# Side chain swaps in a minibinder for a single-stranded DNA-binding protein

The target is a single-stranded DNA-binding protein from Xanthomonadaceae: MRLPFKNVTVFAGYVGNDPELRALASGDATLSLRIVSKHSYKQDNVWHTQDEWLTAVFYRALAEEVAARGIKRGSFVHVEGRRHTRSWTDGSGNKKNTQEVVVSAWHEIVVTQAEDAADNPMAAASPQKPPRPRPDREPNPARATTATGDFA

The starting design is a 79-residue minibinder: DHGGNYSPEELEEIYELFKRVYERTDDPELQMMLRTYITLMDMYPGMVQNLQIRDPSNDGRVYTFTEAVERAREWRRQQ

Backbone model:
Amino acid sequence: MRLPFKNVTVFAGYVGNDPELRALASGDATLSLRIVSKHSYKQDNVWHTQDEWLTAVFYRALAEEVAARGIKRGSFVHVEGRRHTRSWTDGSGNKKNTQEVVVSAWHEIVVTQAEDAADNPMAAASPQKPPRPRPDREPNPARATTATGDFA
Amino acid sequence: DHGGNYSPEELEEIYELFKRVYERTDDPELQMMLRTYITLMDMYPGMVQNLQIRDPSNDGRVYTFTEAVERAREWRRQQ
């Protein structure tokens, strides 16, 4: 049966970590970004911001591109890829699931007139420094070699 | 007077054009460009004209909103 399954995630936001280029057991390069998108909403006449986090995983040439471009905490990126649930067992024996996006395409987003950013409402409304990573982060993405093997 | 060349009505028309072309084109570069700008227009509708896309694979080539509009209109003319 050839059903038309579809699995695409598109996400844009600030990078919350300084990425590290790593090698899998296969020798392939890998790199992960923790990306946050921010959504502002008004409730009871008070503004609130909701953060949505995504772990984007890059393999091989894409991982090397991210590293070569100098993407770091505070960079703003747009990613597209397939959603993948990775399962693992922590040091206490508890089974955990994490969700990540295996990136197939990405861009860095830049402001056209950075020197004129003071006149740009987006620059005034956007966070100026990267958010810190969340306290309950998954284990180091370098251990995602099992999840990488599952994609083959 | 530096918010760009397009009125709010024009931006709405461009948004719909981007969605139509994105759904129908088989050009991967145009697809990715339009998908990115559609996302940005949803997130920053008043500021999208000031946002550029840096291509990771072409010496850091930068695409502009105006270029995306021109490419989408050209695609439409060829239909």
């Amino acid at each position: 049966m050839r059903l038309p399954f579809k699995n695409v995630t598109v996400f844009a936001g600030y990078v919350g970590n300084d990425p590290e280029l790593r090698a899998l057991a296969s020798g392939d390069a890998t790199l992960s970004l923790r990306i946050v998108s921010k959504h502002s909403y008004k409730q009871d006449n008070v503004w609130h911001t909701q953060d949505e986090w995504l772990t984007a995983v890059f393999y091989r040439a894409l991982a090397e591109e991210v590293a070569a471009r100098g993407i770091k905490r505070g960079s703003f990126v747009h990613v597209e890829g397939r959603r993948h649930t990775r399962s693992w067992t922590d040091g206490s024996g508890n089974k955990k699931n994490t969700q990540e996006v295996v990136v197939s395409a990405w861009h860095e987003i830049v402001v056209t007139q950075a020197e004129d950013a003071a006149d740009n409402p987006m620059a005034a409304a956007s966070p100026q420094k990267p958010p810190r990573p969340r306290p309950d982060r998954e284990p180091n993405p370098a251990r995602a070699t099992t999840a990488t093997g599952d994609f083959a | 007077d530096h918010g760009g060349n397009y009125s709010p009505e024009e931006l709405e028309e461009i948004y719909e054009l981007f969605k139509r072309v994105y759904e129908r084109t088989d050009d991967p570069e145009l697809q990715m460009m339009l998908r990115t700008y559609i996302t940005l227009m949803d997130m920053y509708p008043g500021m999208v004209q000031n946002l550029q896309i840096r291509d990771p694979s072409n010496d850091g080539r930068v695409y502009t909103f105006t270029e995306a509009v021109e490419r989408a209109r050209e695609w439409r003319r060829q239909q």

The site lies mostly on the target's strands, including V10, A12, F76, H78, E80 and the run from W106 to V111, with T112 and Q113 in the loop beyond and E65 and R69 on a helix. The binder meets it with its second helix, a loop and its first strand. All structures and outcomes here come from a computational model, so treat them as plausible but untested predictions.

1. What's the likely effect of T36D? Likely a loss in binding. T36, on the binder's second helix, rests against the target's H78 and hydrogen bonds to it. Aspartate leaves no reliable pose, perhaps because a charge is costly to shield from water here. The starting design remains the current lead.

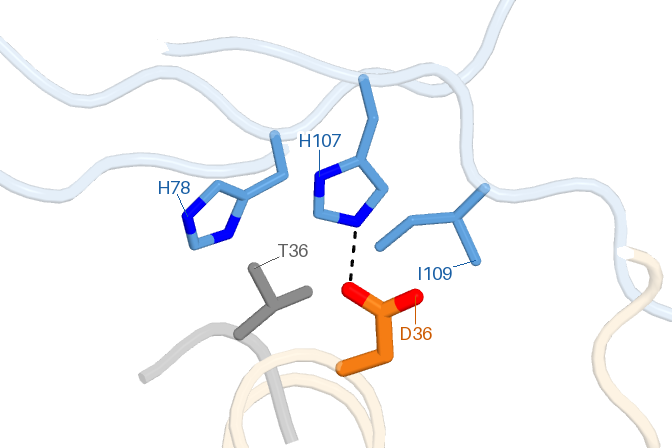
T36D near the target's H78, H107 and I109, with the old side chain gray, the new one orange and target residues blue. Each close-up shows one of several predicted models, with close polar atoms joined by dashes; the text goes by what most predictions agree on, which may be fewer bonds.

2. How does G60S alter the interaction with the target? It is predicted to stay about the same. G60, on the binder's second strand, only grazes the target's R69. The variant's pose is uncertain, so serine's role is unclear, and glycine stays.

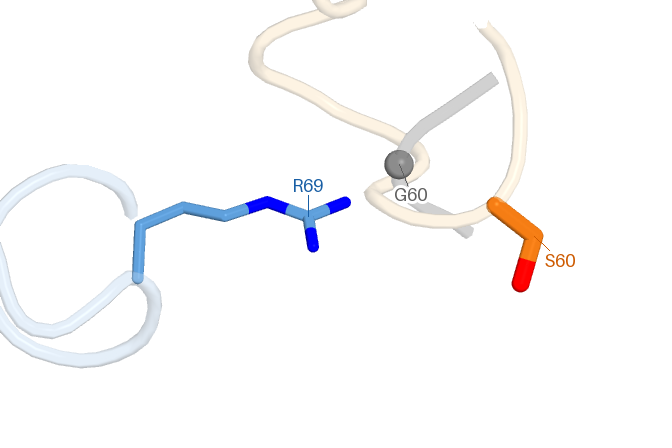
G60S beside the target's R69, with the variant overlaid on the earlier pose.

3. Is R54F an upgrade or a downgrade? A predicted upgrade. R54, on the binder's first strand, forms a salt bridge with the target's E108. Phenylalanine gives that up but keeps the backbone hydrogen bond and lies against both E108 and R69. A ring on their side chain carbons may be worth more than an exposed charge pair. The binder's D55 also gains contact with the target's H107, while P56 loses that contact and its bond to R69. This becomes the current lead.

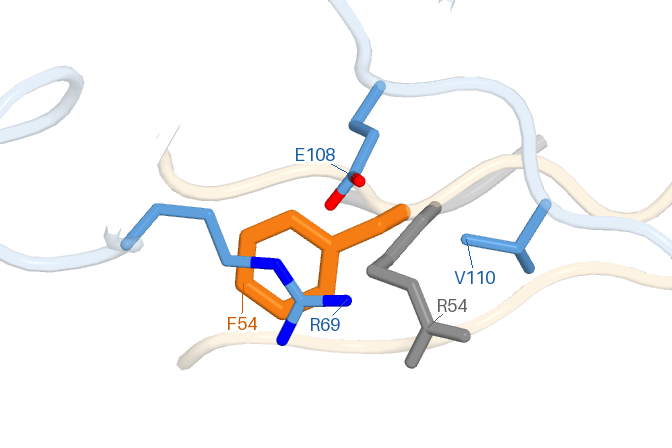
R54F with the target's R69, E108 and V110.

4. Up, down or flat: how does M43G affect binding? Flat, the model says. In the current lead, this helix methionine only brushes the target's A12, S37 and F76, so there seems little to lose. Glycine makes no lasting contact, the binder shifts, and the swap is not kept.

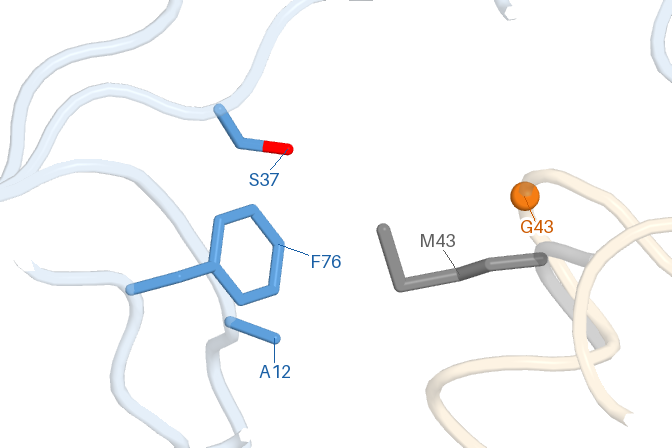
M43G near the target's A12, S37 and F76.

5. What should we expect from M47K+F54R? Likely weaker binding. The binder's loop residue M47 has no stable target contact, while F54 lies on the target's R69 and E108. The variant has no dependable pose. Undoing the phenylalanine could explain the loss, leaving lysine's share unknown. Neither swap is kept.

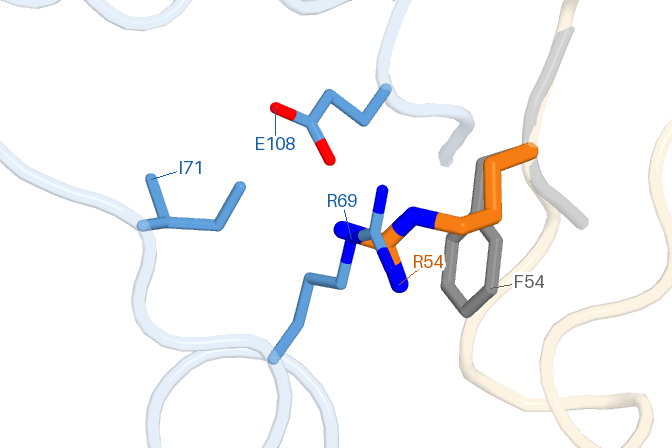
F54R near the target's R69, I71 and E108, with the variant overlaid on the earlier pose.

6. How does Y44N change the interaction? It is expected to leave it much as it was. In this pose the binder's loop tyrosine just skims the target's F76, so an asparagine with no consistent contact presumably gives up little. Tyrosine stays.

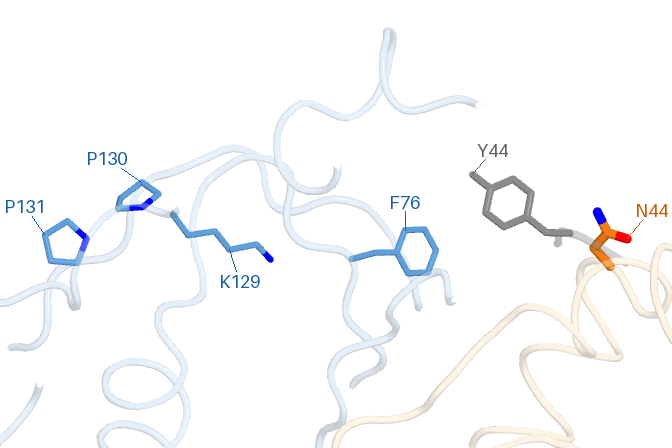
Y44N with the target's F76, K129, P130 and P131.

7. For binding, is T36V an upgrade or a downgrade? A large predicted upgrade. The binder's T36 now hydrogen bonds to the target's H78 and H107. Valine has nearly the same shape, with a methyl replacing the hydroxyl, and still nestles against both rings as the pose shifts. Together with the aspartate result, this suggests that a nonpolar surface matters more here than hydrogen bonding. T36V joins R54F in the current lead.

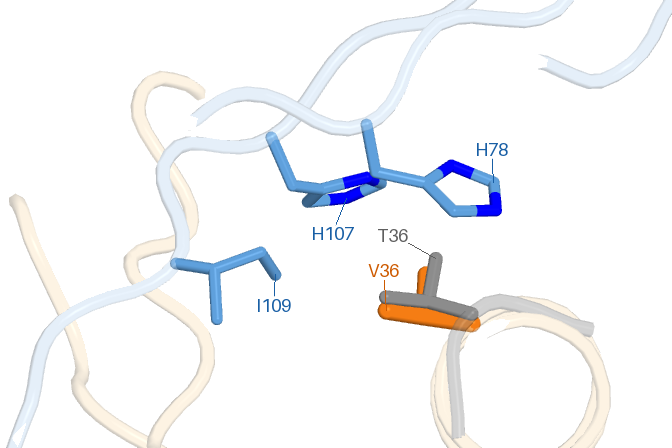
T36V with the target's H78, H107 and I109.

8. Does R35E+S57N send binding up, down or flat? Down, by prediction. The binder's helix residue R35 lightly touches the target's H78 and E80. Glutamate finds the target's V10, H78 and R143 in a shifted pose, but it also sits near the like-charged E80. The binder's loop position 57 grazes the target's E65 either way. Repulsion is a plausible cause, though the swaps aren't tested separately, and both are dropped.

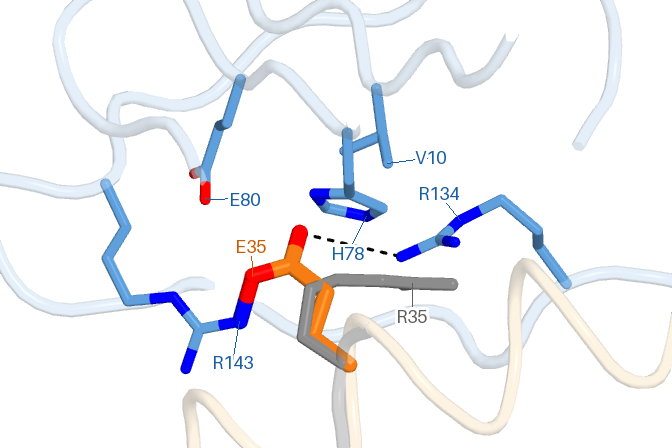
R35E with the target's V10, H78, E80 and R143, with the old binder overlaid on the new pose.

9. What's the likely effect of M43G+L51A? Likely a gain in binding. The binder's M43 here contacts the target's A12, and L51, on the first strand, contacts the target's I109 and M122. The smaller replacements hardly touch anything, but the binder resettles. Its L40 moves from I109 to F76, its M47 also reaches F76, and its Y44 hydrogen bonds to A12's backbone. Trimming may make room for this fit. M43G alone was neutral in an earlier lead, but L51A is never tested alone, so the pair shares the credit. Both enter the current lead.

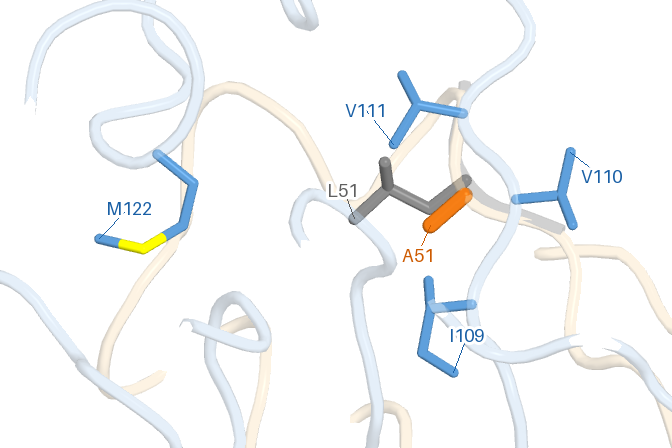
L51A with the target's I109, V110, V111 and M122.

10. How does I53K alter the interaction? It is predicted to be sharply diminished. I53, on the binder's first strand, sits against the target's H107 and I109. With lysine, the model cannot place the binder with confidence, probably because a flexible, charged side chain suits this greasy contact poorly. Isoleucine stays.

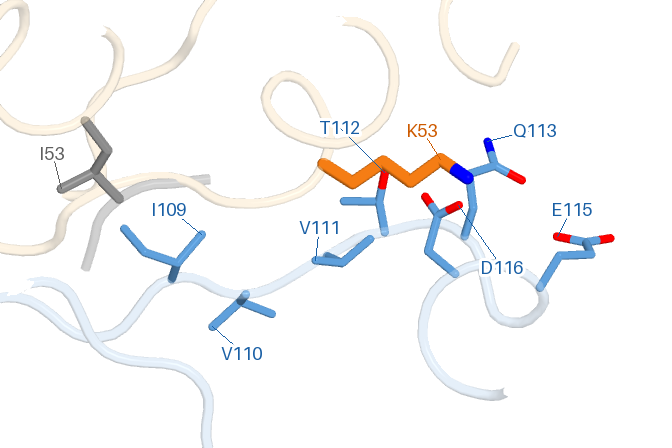
I53K near the target's I109, V110 and V111, with the variant overlaid on the earlier pose.

11. Is L40Y+S57D an upgrade or a downgrade? A large predicted downgrade. The binder's helix residue L40 leans on the target's F76. Tyrosine instead meets A12 and I109 and hydrogen bonds to H78. The pose moves, and the binder's Y44 loses F76 and its bond to A12. Aspartate at 57 also gives up a faint contact with the target's E65. The bulky ring may be the trouble, but this pair cannot show that, and neither swap is kept.

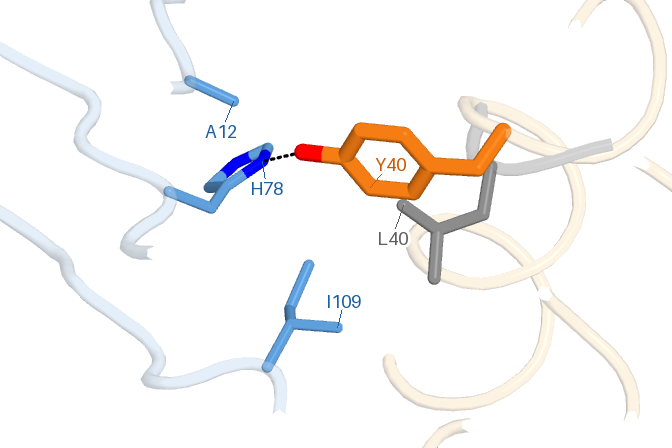
L40Y with the target's A12, H78 and I109, with the old binder overlaid on the new pose.

12. Up, down or flat for R35K? Flat, as modelled. The binder's R35 now touches the target's V10 and forms a salt bridge with E80. Lysine trades V10 for H78 but preserves the bridge, so either positive side chain seems to serve. Arginine stays.

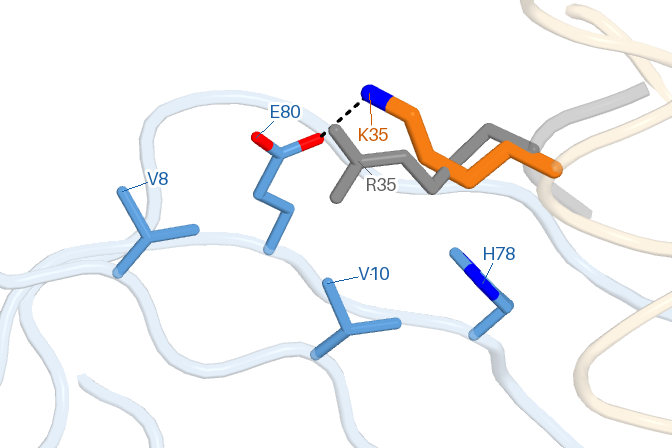
R35K with the target's V8, V10, H78 and E80.

13. What is Y44M+N50Q likely to do? Likely weaken binding. The binder's Y44 now lies against the target's A12 and F76 and hydrogen bonds to A12 and S37. Methionine, lacking a hydroxyl, keeps only F76. Further along the loop, N50 hydrogen bonds through its backbone to the target's T112, whereas glutamine retains only the contact with Q113. The pose shifts too, breaking the salt bridge to the target's E80. Either swap could be responsible, and both are dropped.

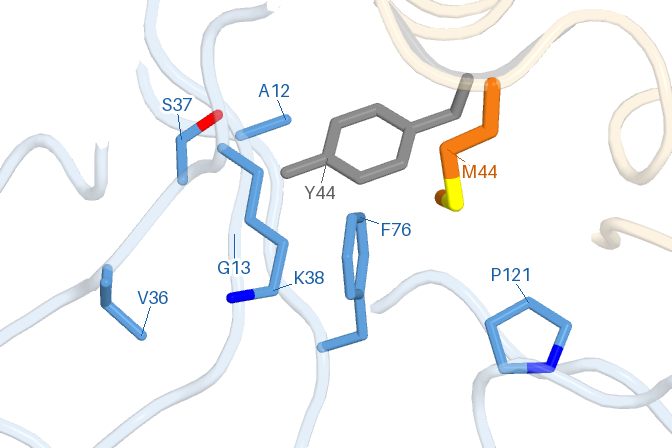
Y44M with the target's A12, S37, K38 and F76.

14. How does Q52E affect the interaction? The prediction is little change. This binder strand position hydrogen bonds backbone to backbone with the target's V110 and touches T112. The similarly shaped glutamate does the same, which may be why the charge goes unnoticed. Glutamine stays.

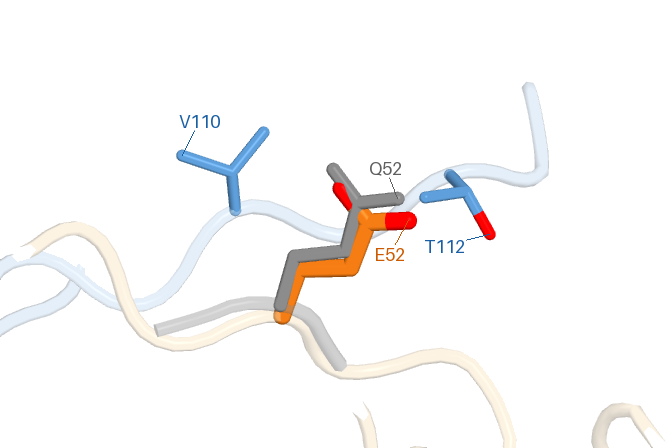
Q52E with the target's V110 and T112.

15. Upgrade or downgrade for L40F? A steep downgrade in predicted binding. Phenylalanine keeps leucine's contact with the target's F76 and adds I109, but the binder is displaced. Its Y44 loses the bond to A12, its M47 leaves F76, and its I53 leaves I109. As with tyrosine, a ring here seems too bulky for the surrounding fit. Leucine stays.

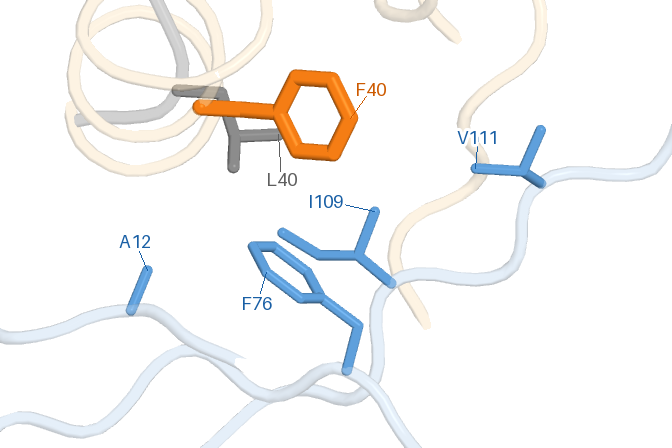
L40F with the target's A12, F76, I109 and V111.

16. Does N50Y move binding up, down or leave it flat? Down, in the model. Tyrosine keeps the backbone pairing with the target's T112 and the contact with Q113, but loses asparagine's additional bond to T112. Farther off, the binder's R35, L40 and Y44 lose contacts with V10, F76 and A12, respectively. The compact asparagine may help position the loop, and it stays.

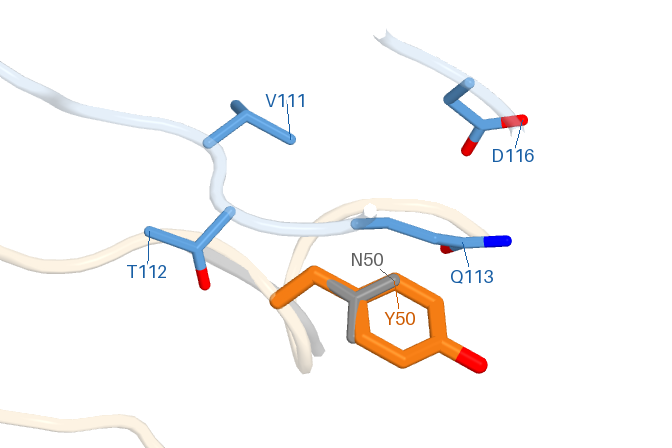
N50Y with the target's V111, T112, Q113 and D116.

The best design is the ninth variant, carrying T36V+M43G+L51A+R54F. It has a confidently modelled interface and is predicted to bind far better than the start.

Its sequence is: DHGGNYSPEELEEIYELFKRVYERTDDPELQMMLRVYITLMDGYPGMVQNAQIFDPSNDGRVYTFTEAVERAREWRRQQ

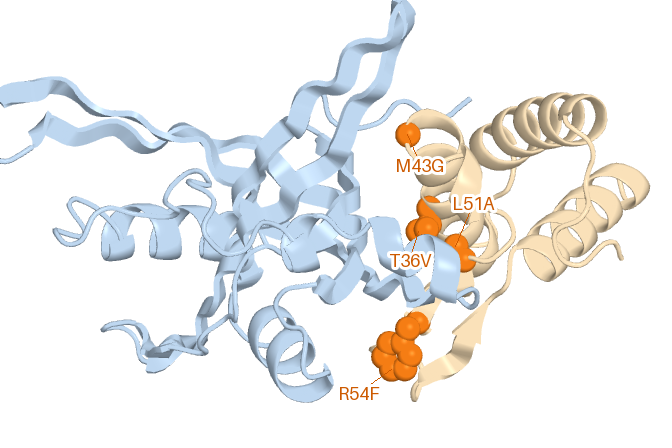
The final complex, with the target pale blue, the binder pale orange and the side chains that differ from the start as orange spheres.

So what does this target want? The predictions favor a binder strand paired along the target's backbone, with binder positions 50, 52 and 54 meeting T112, V110 and E108. Asparagine suits 50, glutamine or glutamate suits 52, and phenylalanine at 54 covers the target's R69 and E108.

They also favor a snug nonpolar center: the binder's V36 against the target's H78, I53 against H107 and I109, and L40 and M47 against F76. Small residues at binder positions 43 and 51, taken together, accompany a fit in which Y44 hydrogen bonds to the target's A12 and S37. Arginine or lysine at 35 complements the target's E80.

The swaps to avoid, on these predictions, are aspartate at 36, lysine at 53 and aromatic rings at 40 or 50. Glutamate at 35 and methionine at 44 are also suspect, though each appears only alongside another swap.